# An antibody Fv against a Pseudomonadota cytochrome c domain

The target was a cytochrome c domain-containing protein from Pseudomonadota.

Target sequence: MRPLLALLAMIALPALAEDKNGAEVYESTCKECHGDGKLNAPRLGDSKRWGGLVREGLNELVPTALRGIRQMPAKGGNPALSDLEVARGVIFMANAGGGKFSEPTPADIARWRKKADASKKK

The starting antibody Fv, heavy and light chains: VH: EVQLVESGGGLVQPGGSLRLSCAASGFTLSNYFMHWVRQAPGKGLEWVASIYINPGYTSYADSVKGRFTISADTSKNTAYLQMNSLRAEDTAVYYCARLDFGGGRSGRKLRGLAYWGQGTLVTVSS VL: DIQMTQSPSSLSASVGDRVTITCRASQSISDYLAWYQQKPGKAPKLLIYSASSLQSGVPSRFSGSRSGTDFTLTISSLQPEDFATYYCQQSVGKYTFGQGTKVEIK

Here is the predicted structure of the unmutated complex.
């Protein structure tokens, strides 16, 4: 009885793209509206507008960005973004507006996704 | 090593057209924002256009909107600037540049234009 | 559009001098300002990003600061290789450069 030889094939797979940081998410997706304030979007660095949003906190801001609101589509109109990437974009803009938010945990992301999905009940 | 090489500049009459190329090496073009920045002789820098292939974001300076088109061919790792209806004030050295992003996952850092090509001269003259 | 007003347009200085260049934004741009150095016939070189962060390979005599919409590039002790033209640039919306400041040897 011959021993079974497990041959591990070394497959040269292309490197998977890393999740974008908040600045990349802003540049690639959010800036279209949040750069110039199109559709009345709060501009990056407009501390008056972002001051109120920062006071609402990430528990409101991130689920809103995930599900969309009024003229802002879900995930800023880029369905290829992960929930983490969306959260990073929100944090980038909120911190530019005076917030002091930190990188979210996986538990934060899961909670915010659940809240975003629940908000569609109506 | 990151390298950007512009080509396609030259002399053209007003109303004419040119297509500039920016051949990229040392990175995959589709993963970065690419920019065209121009500089008229003896003048300052002027941003012209930007492209990010996914999700297909493009942006233009007001001075060129409707006349210039930025595009990319990912199979050739090359960005392009199609310039139509050229005017004397479009005379400049045209640079391509790559926008870099700084550290931090949720951080605030845009590193600006860290990599530039050598430039290609466009002269619009009768 | 966001205007960037850079001053002075030129200055003369000696090796060893402290040099200060200012740039003012017409509206808030947070920290999203970069500084570039350009020598004749060459592409610009990134010096400072995010108002105050030093780009890799740039000497520590270069520093940047922000006060509201006013931004400052400082060269603490001017060296022969620092005679160049300097540009600020905002990146909040469409990218806008200042007019440039030429630093000349006295």

The site comprised a helical stretch bearing Glu27, Ser28 and Lys31, a second helix bearing Phe92 and Ala96, and nearby loops, including Arg43 to Gly45. Antibody residues are marked heavy or light and numbered sequentially along each chain; all others belong to the target.

All structures and outcomes here came from computational prediction, judged at the interface, and none was measured. Each variant was built on the current lead and compared with it.

## The light chain around target Leu44

The first variant carried light Y32R, replacing a CDR-L1 tyrosine that lay against Leu44, Phe92 and Ala96. It was predicted to bind far worse, and the complex could not be modelled with confidence. A charged side chain was probably ill suited to this hydrophobic patch.

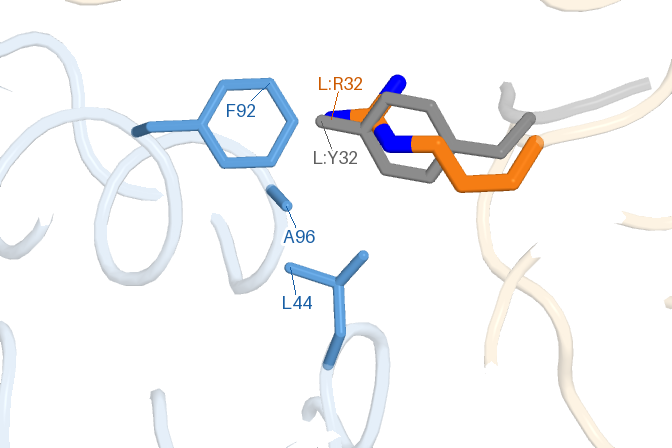
Light Y32R beside target Leu44, Phe92 and Ala96, with the old side chain gray, the new one orange and target residues blue. Dashes in these pictures mark polar contacts in a single prediction; the text counts only contacts that most of the models share.

Light Y32F came next, together with light V92T in CDR-L3, where valine touched Leu44 and hydrogen-bonded through its backbone to Tyr26. The calculation favored the pair, which became the current lead. Both new residues kept their predecessors' contacts. Phenylalanine may have suited the nonpolar patch by shedding a hydroxyl, while threonine preserved valine's branched shape, but their contributions could not be separated.

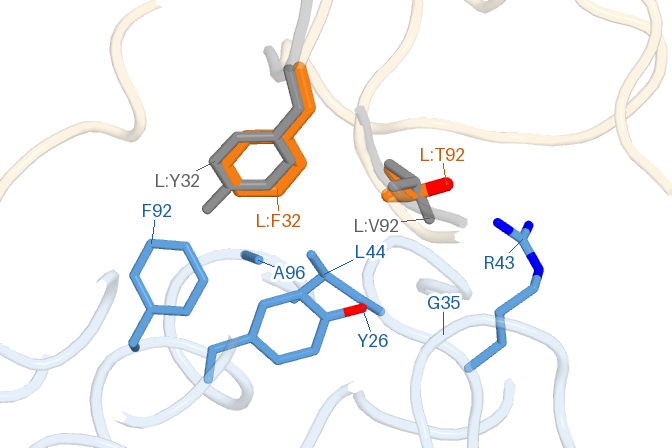
Light Y32F and V92T with target Tyr26, Leu44, Phe92 and Ala96.

## Heavy CDR-H3 and the light-chain loops

Heavy L99D replaced a CDR-H3 leucine resting on Glu27. It was paired with light S28T, at a serine that hydrogen-bonded to Arg43 and the Gly45 backbone. Predicted binding was far worse, with no dependable arrangement of the complex. Aspartate beside Glu27 could have caused repulsion, though the threonine may also have been responsible.

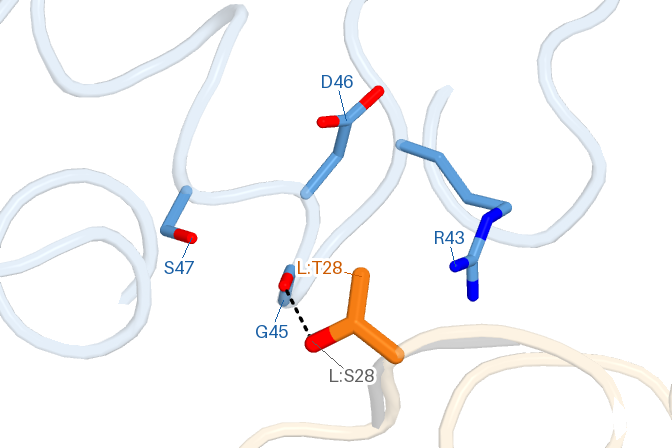
Light S28T near target Arg43, Gly45 and Ser47.

Light S28H changed the same serine, while light F32W enlarged the ring lying on Leu44, Phe92 and Ala96. This variant was strongly disfavored by the calculation and also lacked a reliable structure. Either larger side chain might have crowded the interface.

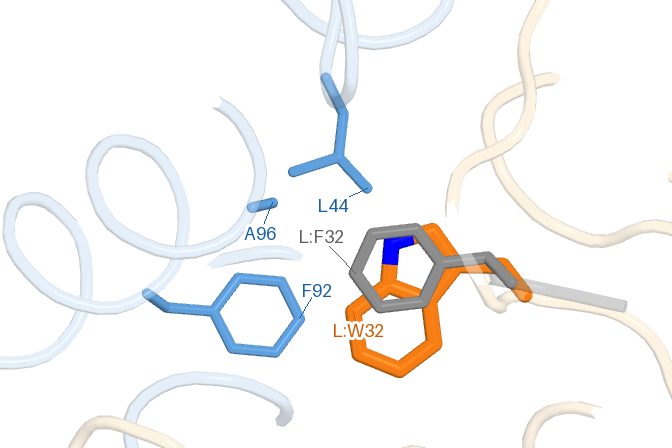
Light F32W beside target Leu44, Phe92 and Ala96.

Heavy G103T added a side chain at a CDR-H3 glycine with no consistent target contact. Predicted binding was about the same, and the current lead stayed. The threonine only grazed Asn21, and light Gln27 lost its hydrogen bond to Arg43. The position seemed too peripheral to matter much.

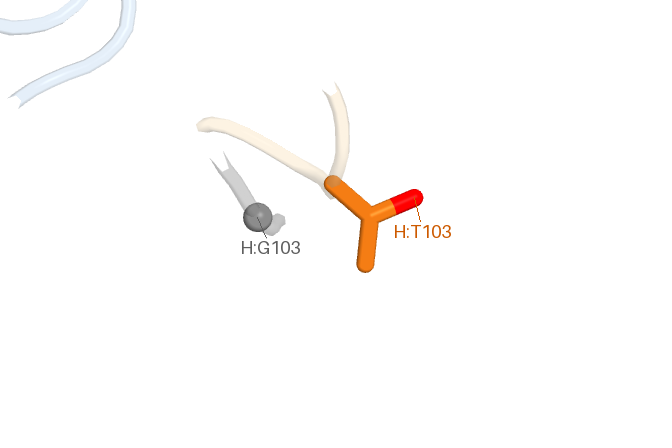
Heavy G103T, with no target residue near enough to be drawn.

Heavy L99I altered the leucine on Glu27, alongside light G93H at a glycine whose backbone hydrogen-bonded to Lys31. The combination was predicted to bind far worse. Isoleucine scarcely reached Glu27, and histidine gave up the Lys31 bond for contacts with Gly35 and Asp36. Heavy Phe33 also left Ser28, and light Ser28 lost its bond to Arg43. The new contacts apparently did not compensate for a disturbed fit along the helix.

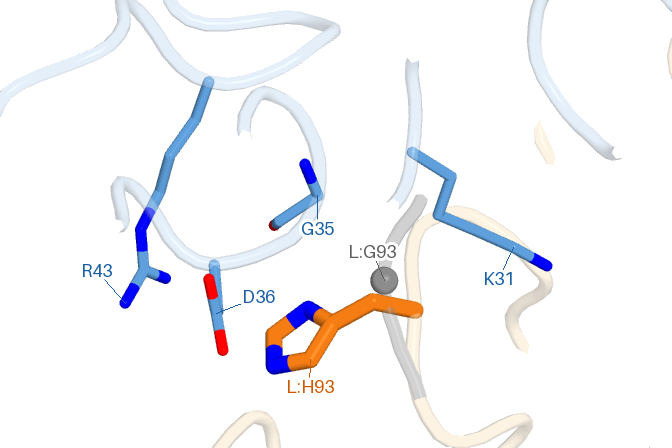
Light G93H among target Lys31, Gly35, Asp36 and Arg43.

## Heavy CDR-H1 at target Glu27

Heavy F33R replaced a phenylalanine that sat against Glu27 and Ser28. The calculation favored this single mutation, and it joined light Y32F and V92T in the current lead. Arginine formed a salt bridge with Glu27 and a hydrogen bond to its backbone. Elsewhere, heavy Tyr52 gained contact with Glu27, heavy Pro55 with Ser28, and heavy Arg108 with Phe92. Pairing with the acid probably outweighed the like charge of nearby Lys31.

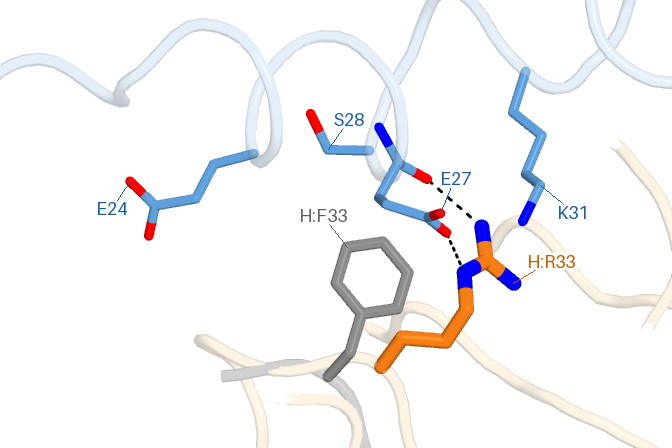
Heavy F33R with target Glu24, Glu27, Ser28 and Lys31.

Heavy R33F then exchanged that salt-bridging arginine for phenylalanine again, accompanied by light D31N at a position without steady target contact. The variant was predicted to bind worse. The ring returned to Glu27 and Ser28, and the neighboring contacts gained with arginine disappeared. Since light Asn31 also stayed clear of the target, the loss of arginine was the likelier cause.

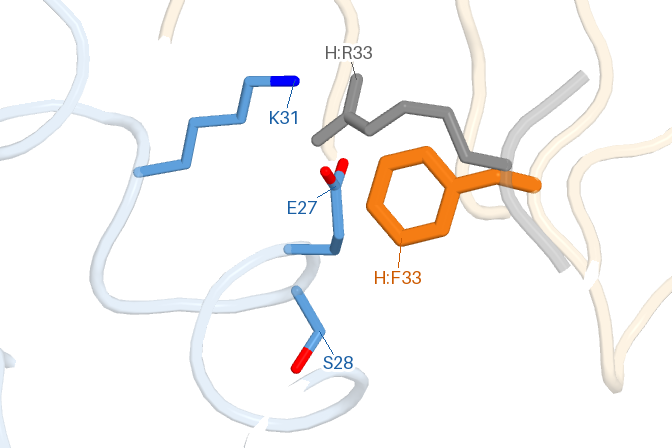
Heavy R33F beside target Glu27, Ser28 and Lys31.

## Light CDR-L1 and CDR-L3

Light F32I removed the ring on Leu44, Phe92 and Ala96, and light Y95L removed a tyrosine hydrogen-bonded to Glu27 and Lys31. The calculation found little difference, so neither was carried forward. Isoleucine retained only Leu44, and leucine just brushed Lys31. Heavy Tyr57 gained Thr29, while heavy Pro55 and Arg108 lost their packing. The contacts did not explain why so much loss was tolerated.

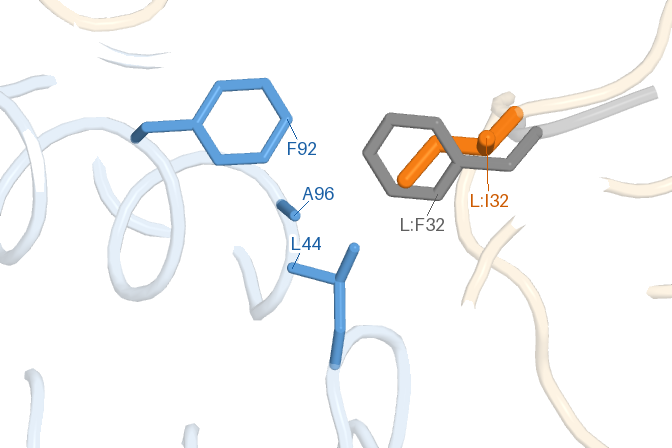
Light F32I against target Leu44, Phe92 and Ala96.

Light S28T and S30K changed serines that hydrogen-bonded to the backbones of Gly45 and Ala96, respectively. Together they were heavily disfavored by the calculation. Threonine hardly met Gly45, while lysine lay against it and bonded to Ser47 in place of Ala96. Heavy Arg108 also lost Asn95. Small serines probably fitted these backbone sites more closely, although neither mutation was tested alone.

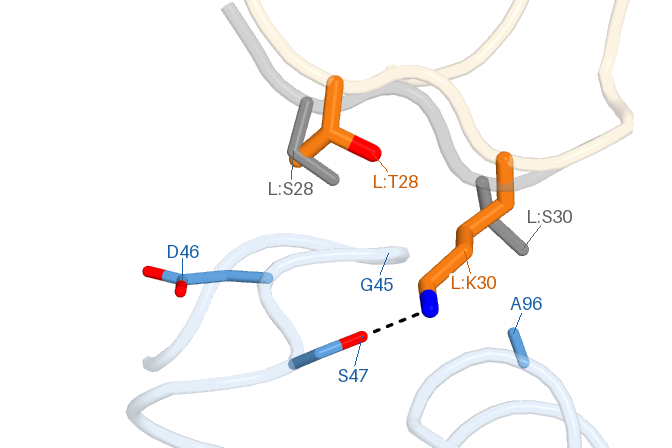
Light S28T and S30K near target Gly45, Ser47 and Ala96.

Heavy F101L replaced a CDR-H3 ring spanning Ala23, Glu24 and Glu27, and light T92L replaced the threonine whose backbone bonded to Tyr26. Binding was predicted to be far worse. Heavy Leu101 no longer reached Ala23, and heavy Arg108 lost Phe92. Light Leu92 kept the Tyr26 bond and touched Leu44, while heavy Tyr57 and light Tyr95 gained packing. Reduced coverage of the helix or extra bulk at light position 92 could have accounted for the decline.

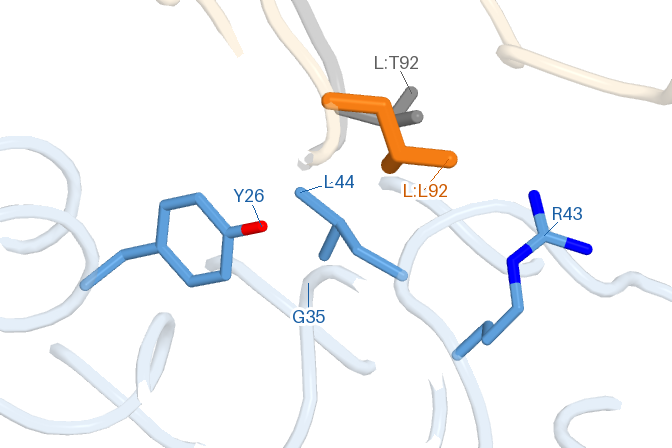
Light T92L with target Tyr26, Gly35, Arg43 and Leu44.

## Heavy CDR-H2 and the flanking loops

Heavy P55I changed a CDR-H2 proline in contact with Ser28. It was disfavored by the calculation. Isoleucine still touched Ser28, but heavy Tyr52 lost Glu27 and heavy Arg108 lost Phe92. Proline's rigidity may have held the loop in a shape that supported the surrounding interface.

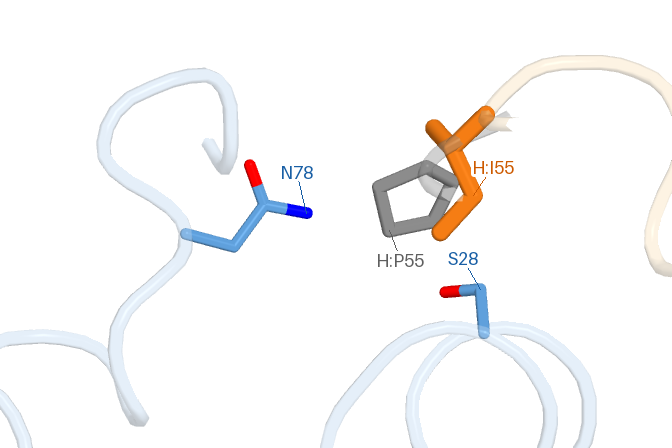
Heavy P55I near target Ser28 and Asn78.

Light T92W put tryptophan at the CDR-L3 position that hydrogen-bonded to Tyr26 through its backbone. This variant was predicted to bind far worse, and its placement on the target was uncertain. With valine and threonine accommodated and the leucine variant disfavored, limited room near Leu44 was a plausible explanation.

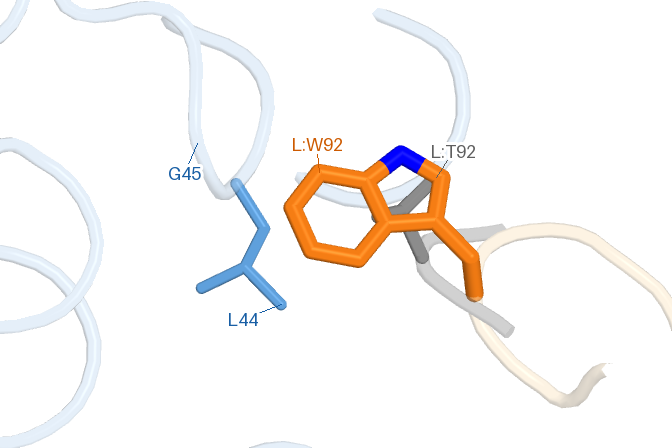
Light T92W beside target Leu44 and Gly45.

Heavy Y57F removed the hydroxyl from a tyrosine that lay on Lys31 and Glu32 and bonded to the Lys31 backbone. With it came heavy K109R, at a lysine only marginally touching Ala23 and Phe92. Predicted binding was essentially unchanged, and the current lead was retained. Phenylalanine kept the packing without the hydrogen bond, and arginine remained marginal, suggesting that the hydroxyl contributed little.

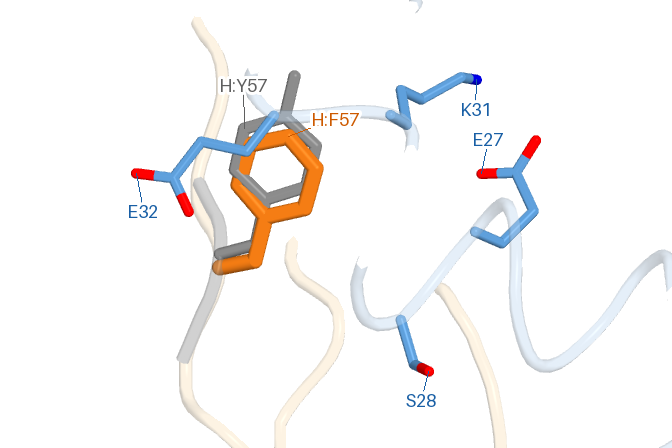
Heavy Y57F with target Glu27, Ser28, Lys31 and Glu32.

## The whole interface

The best design combined heavy F33R with light Y32F and V92T. It was predicted to bind far better than the starting antibody, with a confidently modelled interface.

Final sequences: VH: EVQLVESGGGLVQPGGSLRLSCAASGFTLSNYRMHWVRQAPGKGLEWVASIYINPGYTSYADSVKGRFTISADTSKNTAYLQMNSLRAEDTAVYYCARLDFGGGRSGRKLRGLAYWGQGTLVTVSS VL: DIQMTQSPSSLSASVGDRVTITCRASQSISDFLAWYQQKPGKAPKLLIYSASSLQSGVPSRFSGSRSGTDFTLTISSLQPEDFATYYCQQSTGKYTFGQGTKVEIK

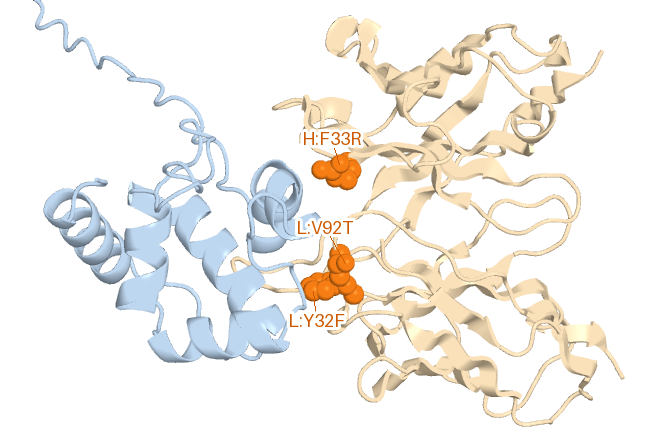
The final complex, with the target pale blue, the antibody pale orange and side chains differing from the start as orange spheres.

The predictions favored arginine at heavy position 33 to pair with target Glu27, supported by proline at heavy 55. The Leu44, Phe92 and Ala96 patch suited a moderately sized hydrophobic residue at light 32: phenylalanine was retained, and isoleucine was tolerated in a double mutant. Light 92 suited a small branched residue, with its backbone bonded to Tyr26.

Paired mutations gave weaker support for keeping heavy Leu99 and Phe101 along the Glu27 helix, light Gly93 at Lys31, and light Ser28 and Ser30 against the target backbone. Heavy Arg105 and Ser106 also contacted the target around Glu103 but were never varied, while heavy 57, 103 and 109 tolerated the modest changes tried. The calculation most clearly disfavored a charged arginine on the hydrophobic patch and a bulky tryptophan at light 92.